# Side-chain swaps in a nanobody against a hotdog fold thioesterase

The target was a hotdog fold thioesterase from Flavobacteriia, possibly a single domain of the full protein.

Target sequence: METLEITYTDVGDNFMTASMPVTSKVHQPDGVLNGGATVALAESLGGAASHVFVDTSKYLVRGVEIAANHLKSVRSGHVHAKAVLLHKGRTLQLWDIKVTDDEGNLISVVKLTNILLPKS

The site combined strand residues Y8 to G12 and M16, a helical face including A40, A48, H51 and V52, and adjoining loops carrying L4, I6, D55 and T56.

Starting nanobody, numbered sequentially along the chain: QVQLQESGGGLVQSGGSLRLSCAASRNISIFAFMGWYRQAPGNQRELVASIFGSGVKNYVDSVKGRFTISRDIAENTVYLQMNSLNPEDTAVYYCKGFTQRGFTISFYWGKGTQVTVSS

Folding the sequences together gives this model.
């Protein structure tokens, strides 16, 4: 069982940011950040952002797809995620989520598609 | 289980001030995010002001310079100070927060408090 220490750090008109420490809790056996933990950070951020920007008293937000490309290994420090809303239609939202290391190097890119369903 | 309860709403004349309170049933330091939302008749709830667990504050443009979000950890309460109110600020105001434990995010809404600004 792993406990992630995700910290949400900023919110703007169409974006939200978070960070997560890279510790042994999120390492794979060779000592680098597990790609699954990075996806979990992105999904958590996208979920939080959707709840911040969607009227969840009237809509359910459901994930349709999450796709990730892992570009660089990280062993320590923090990773920083920025979710930017690329498209907000009546029924679909597309989030672009970039994850960087402490030096600003891109380590992963993630796209998250959510659907908005009216509450019955 | 966390409950949020708003208070401090009421009727005020244009140019007046109100302070809303959002009392939490548990220590508010557990919230990664707390925000004030408002809903005018016929509209969806919209974010007005927010404060992160880090202390970073954000405001929508229509309230910048007039509204201030703050928190008192000892009293488990988040406040919204509303100054220079105008009739367009009339709405039901809701407190919302979320907590995070691992991958799980839990969201909590208050019941709402009415703010009415007369001309």
């Amino acid at each position: 069982m792993e406990t992630l220490e995700i910290t949400y750090t900023d919110v703007g008109d169409n974006f939200m940011t978070a960070s997560m420490p890279v510790t042994s809790k999120v390492h794979q056996p060779d000592g680098v950040l597990n790609g699954g933990a990075t996806v979990a950070l992105a999904e958590s951020l996208g979920g939080a952002a959707s709840h911040v920007f969607v009227d969840t008293s009237k809509y359910l937000v459901r994930g349709v797809e999450i796709a990730a490309n892992h570009l660089k290994s990280v062993r320590s420090g923090h990773v920083h995620a920025k979710a930017v809303l690329l498209h907000k239609g009546r029924t679909l939202q597309l989030w672009d989520i970039k994850v960087t290391d402490d030096e600003g190097n891109l380590i992963s890119v993630v796209k998250l598609t959510n659907i908005l369903l009216p509450k019955s | 289980q966390v409950q949020l309860q708003e208070s401090g709403g009421g009727l005020v004349q244009s140019g007046g001030s109100l302070r809303l309170s959002c009392a939490a049933s548990r220590n508010i330091s557990i919230f990664a995010f707390m925000g004030w939302y408002r809903q005018a008749p016929g509209n969806q709830r919209e974010l007005v002001a927010s404060i992160f667990g880090s202390g970073v504050k954000n405001y929508v443009d229509s309230v910048k310079g007039r509204f201030t979000i703050s928190r008192d950890i000892a009293e488990n309460t988040v406040y919204l100070q509303m100054n220079s109110l105008n009739p367009e600020d009339t709405a039901v105001y809701y407190c919302k927060g979320f907590t995070q434990r691992g991958f799980t995010i839990s969201f909590y809404w208050g019941k709402g408090t009415q703010v009415t600004v007369s001309s």

Initially, the binder's F52 in CDR2 lay against the strands, F33 in CDR1 met the helix, and CDR3 spanned both. All structures and outcomes were computed rather than measured, so every binding effect is a prediction. Each candidate carried swaps in the binder and was compared with the parent, the best design so far.

## 1. F98T+F103Y

F98T+F103Y was a predicted loss for binding. In the parent, F98 rested on the target's Y8 and A48, and F103 on its L4 and A40. The candidate could not be placed reliably. Removing one ring and making the other more polar may have weakened this hydrophobic packing.

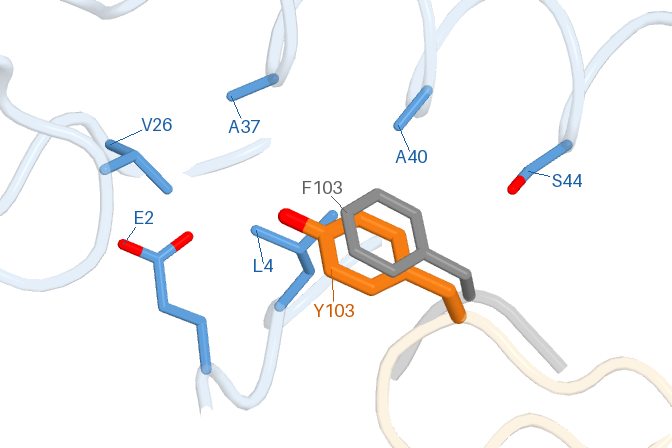
F103Y laid onto the parent's pose, with the old side chain gray, the new one orange and target residues, including L4 and A40, blue. Only one of the repeated predictions is pictured each time, with dashes for its possible hydrogen bonds; some don't hold up in repeat predictions, and the text doesn't count them.

## 2. S50E+F103L

Given S50E+F103L, the model expected greatly diminished binding. S50 had only grazed target V11, while F103 had covered target L4 and A40. No dependable complex emerged. A charge beside valine, a smaller side chain at 103, or both could have been responsible.

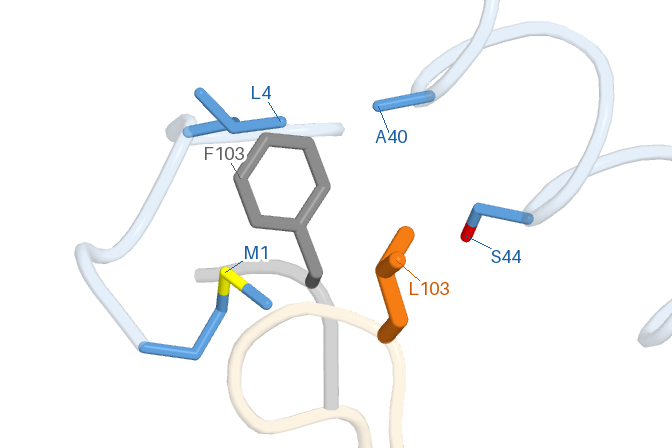
F103L near target L4, A40 and S44.

## 3. F33S+Q100S

With F33S+Q100S, predicted binding went down sharply. F33 had leaned on target V52, and Q100 had both touched and hydrogen-bonded to target Y8. The new arrangement was uncertain, but serine was probably too short to fill either role.

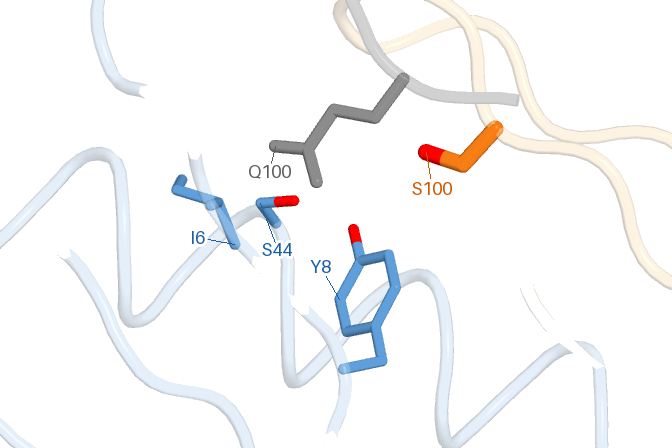
Q100S near target I6, Y8 and S44.

## 4. F33V+G102F

Introduced into the binder, F33V+G102F severely compromised the computed affinity. F33 had contacted target V52, whereas G102 had no lasting partner. The candidate's placement was unresolved, leaving both the lost ring at 33 and the added ring in CDR3 as possible causes.

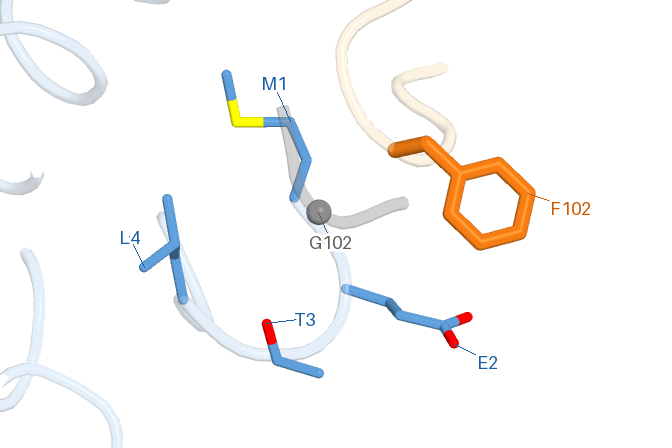
G102F beside target M1 to L4.

## 5. S50G+K96P

S50G+K96P was roughly binding-neutral in the model, and the parent was kept. The swaps removed a glancing contact with target V11 and K96's hydrogen bonds to target T56 and the H51 backbone. Neither new residue engaged steadily, but F33 gained target V11 and F107 gained target V52, perhaps compensating.

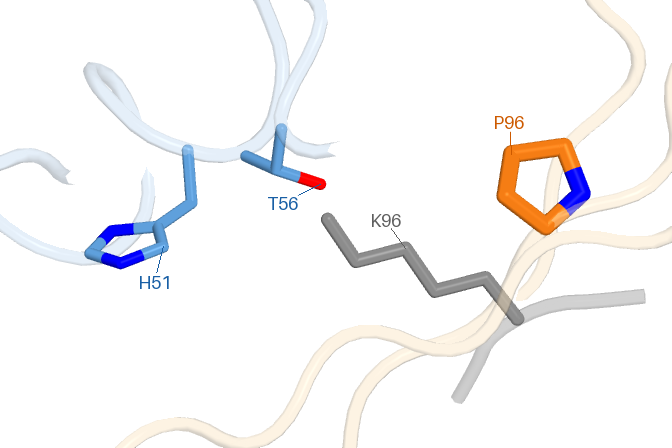
K96P near target H51 and T56.

## 6. F52R+N58Y

Given F52R+N58Y, much weaker binding was expected. F52 had spread across target Y8 to V11 and M16, with N58 also touching V11. No trustworthy pose was found. Arginine may have suited this partly hydrophobic patch poorly, despite the target's acidic D10 nearby.

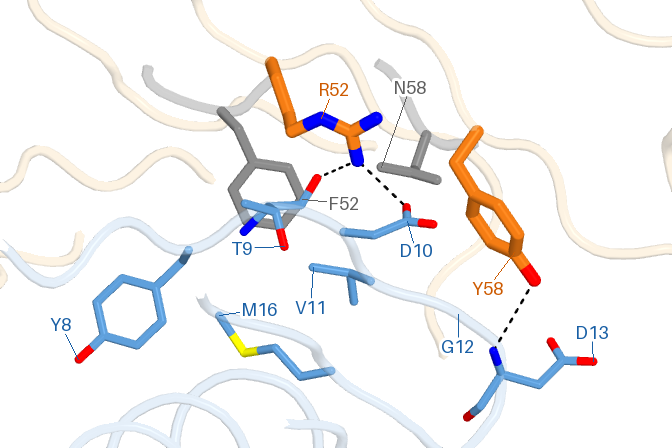
F52R+N58Y along target Y8 to D13 and M16.

## 7. K96L+F107Y

With K96L+F107Y, predicted binding stayed about level, so neither swap was retained. L96 lost the lysine's hydrogen bonds and found no steady partner. Y107 kept the contact with target H51, reached target T56 and hydrogen-bonded to target K119, possibly offsetting that loss.

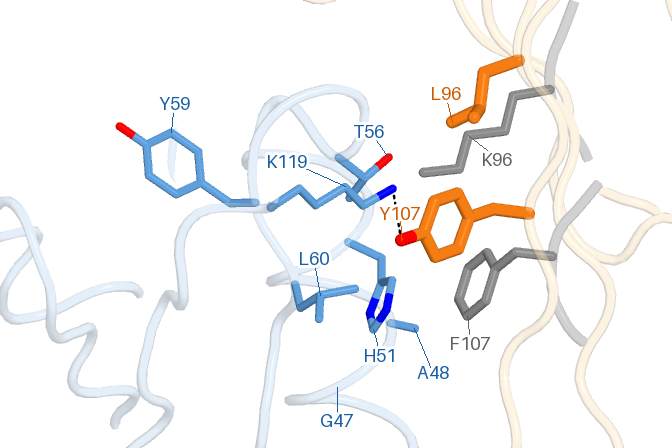
K96L+F107Y near target H51, T56 and K119.

## 8. F52Y+F103E

Introducing F52Y+F103E gave a badly compromised modelled affinity. Both phenylalanines had covered hydrophobic target residues, including V11 and M16 for F52 and L4 and A40 for F103. The candidate had no reliable placement, but burying a hydroxyl or a carboxylate there would plausibly have been costly.

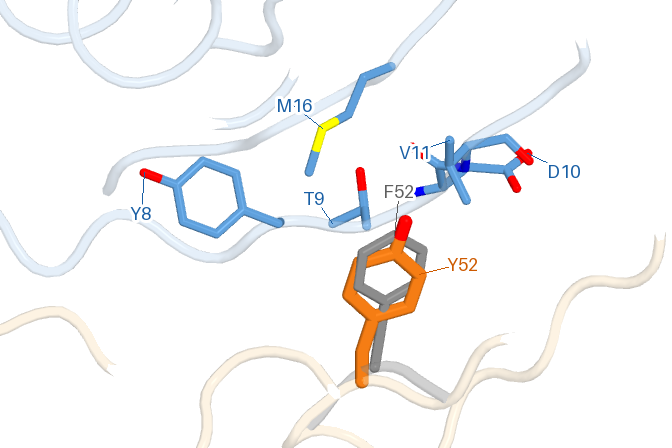
F52Y against target Y8 to V11 and M16.

## 9. S50L+F107L

S50L+F107L was predicted to be about neutral for binding and was not carried forward. L50 turned a marginal touch into packing against target V11 and V52, while L107 held target H51 and added T56.

Elsewhere, F33 gained target M16 and F98 gained target H51. However, F98 and Q100 stopped packing against target Y8, I105 left target A48, and the binder's D61 approached the like-charged target D13. These changes may have cancelled out.

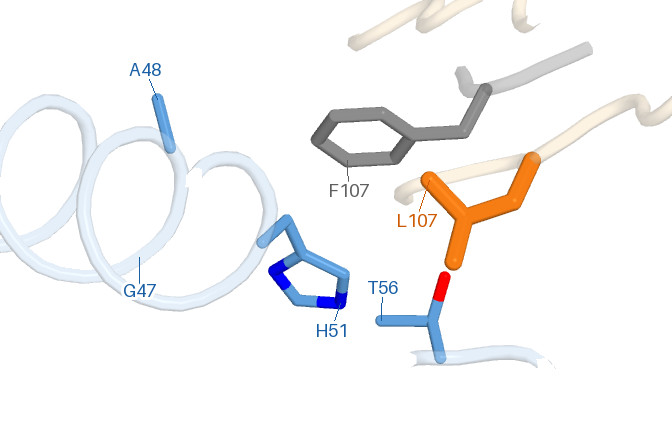
F107L near target H51 and T56.

## 10. F33W+N58Q

Given F33W+N58Q, the model expected essentially unaltered binding, and the parent stayed. W33 preserved the contact with target V52, and Q58 kept target V11 while adding a hydrogen bond to D10. F103 also reached target I6, M20 and L41. The contacts did not explain why no gain followed.

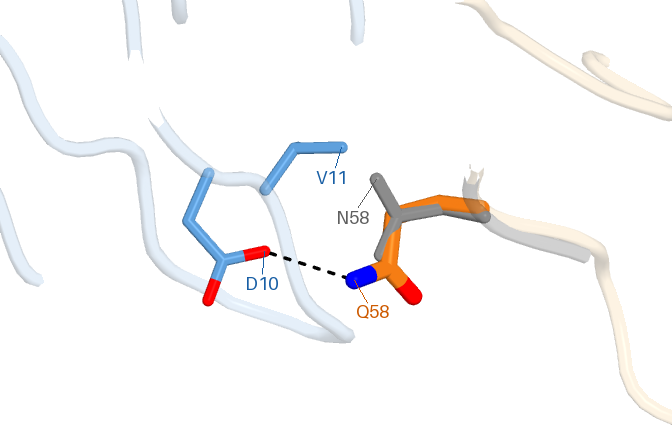
N58Q beside target D10 and V11.

## 11. S50Q+G102Y

With S50Q+G102Y, computed binding fell steeply. S50 had merely brushed target V11 and G102 had no stable contact, so lost interactions explained little. Without a dependable pose, a longer polar group at 50 or an aromatic ring at 102 could only be suspected.

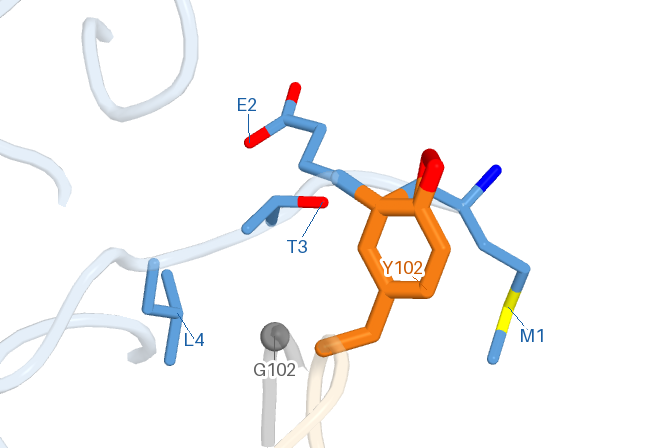
G102Y beside target M1 to L4.

## 12. G102M+I105L

Introduced into the binder, G102M+I105L improved the predicted affinity, and this candidate became the parent. M102 reached target T3, where glycine had offered no side chain, and L105 maintained isoleucine's contact with target A48. Flexible methionine may have fitted where rigid rings had not, although the leucine could also have contributed.

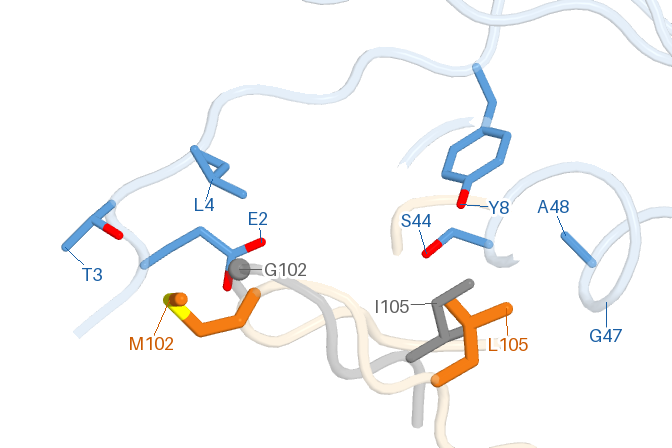
G102M+I105L near target T3, G47 and A48.

## 13. F52H+Q100L

F52H+Q100L was a large predicted loss for binding. In the new parent, F52 lay along target Y8 to V11, and Q100 touched and hydrogen-bonded to Y8. The candidate's position could not be established. Histidine's greater polarity or the loss of a polar tip at 100 might have accounted for the drop.

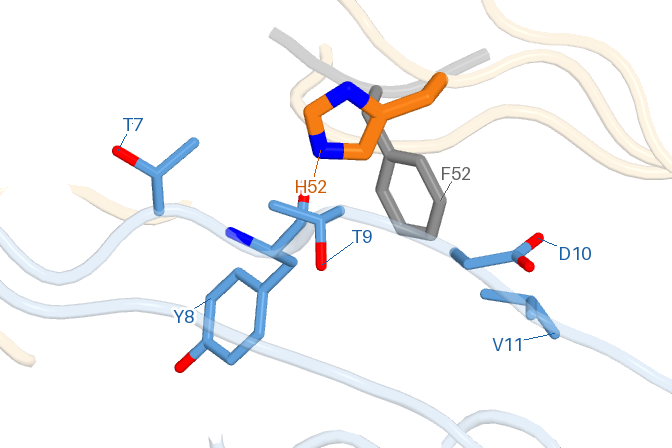
F52H along target T7 to V11.

## 14. S54N+N58Y

Given S54N+N58Y, the model expected improved binding, and both swaps joined the parent. N58 had hydrogen-bonded to target D10 and the V11 backbone. Y58 gave up those bonds, extended the packing from target V11 to G12 and hydrogen-bonded to D13. Position 54 still only skimmed the strand, while the binder's R45 gained target S57.

The contacts suggested tyrosine as the larger contributor, without isolating it. They also made F52R the likelier culprit in candidate 6.

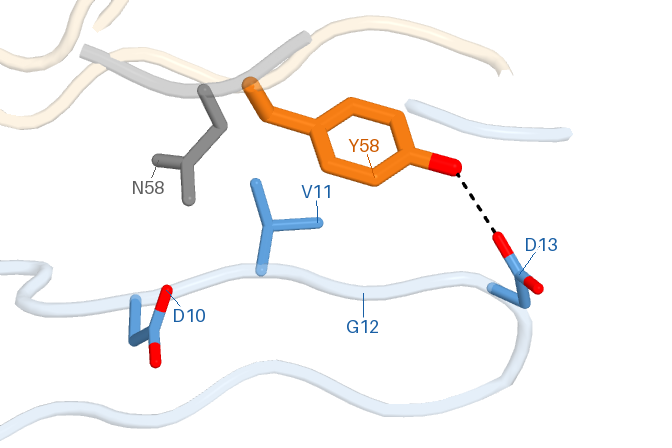
N58Y along target D10 to D13.

## 15. F52L+Q100E

With F52L+Q100E, predicted binding went up, and the pair was carried forward. L52 still covered target Y8 to V11 but released M16, which the binder's F98 picked up. E100 stayed against target I6 and Y8 without glutamine's hydrogen bond, and the backbone of binder N43 gained a hydrogen bond to target K58. Position 52 therefore seemed to need hydrophobic character more than a ring, though neither swap was tested alone.

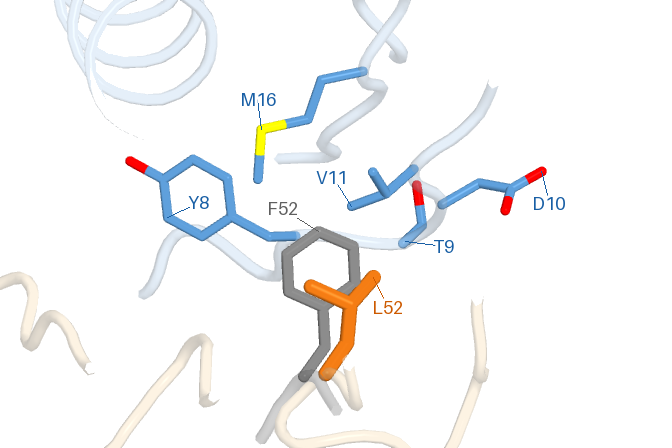
F52L near target Y8 to V11 and M16.

## 16. L52V+F107Y

Introducing L52V+F107Y left the modelled affinity roughly conserved, and the parent was retained. The shorter V52 kept target Y8 and T9 but lost D10 and V11, while Y107 added a hydrogen bond to its existing partner, target H51. F33 reached target V11 and Y58 packed against target D13, but N43's bond to target K58 disappeared. The gains apparently balanced the losses.

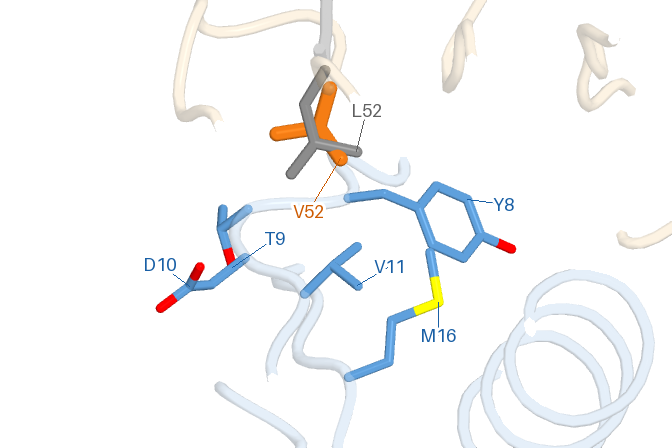
L52V near target Y8 to V11 and M16.

## The resulting design

Candidate 15 was the best overall, carrying F52L+S54N+N58Y+Q100E+G102M+I105L. It was predicted to bind far better than the starting nanobody.

Final sequence: QVQLQESGGGLVQSGGSLRLSCAASRNISIFAFMGWYRQAPGNQRELVASILGNGVKYYVDSVKGRFTISRDIAENTVYLQMNSLNPEDTAVYYCKGFTERMFTLSFYWGKGTQVTVSS

Its interface was modelled with confidence. N54 hydrogen-bonded to the backbone of target T9, but M102's contact with target T3 and Y58's bond to target D13 were absent, so those earlier explanations remained tentative.

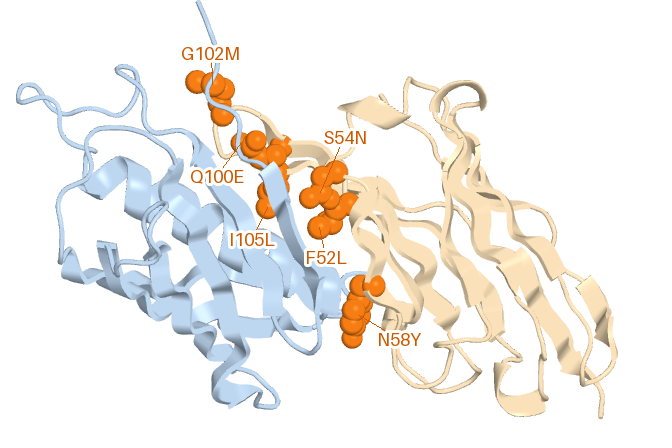
The final complex, with the target pale blue, the binder pale orange and side chains differing from the start as orange spheres.

## What this target wanted from a binder

Because swaps came in pairs, preferences at single positions were inferences. Along the target's Y8 to G12 strand, the predictions favored a nonpolar side chain at binder position 52, with leucine in the best design, and tyrosine at 58 alongside N54. Over the helix and adjoining surface, they favored an aromatic ring at 33 against target V52, phenylalanines at 98 and 103, and an aliphatic residue at 105 against target A48. Glutamine or glutamate suited 100 beside target Y8, and methionine suited 102.

The binder's Y37 and R45 supplied hydrogen bonds around target V52 and D55 but were never varied. Positions 96 and 107 tolerated change without a predicted gain. The predictions argued against polar or charged groups at 52, small residues at 33, long polar residues at 50, aromatic rings at 102 and replacing F103.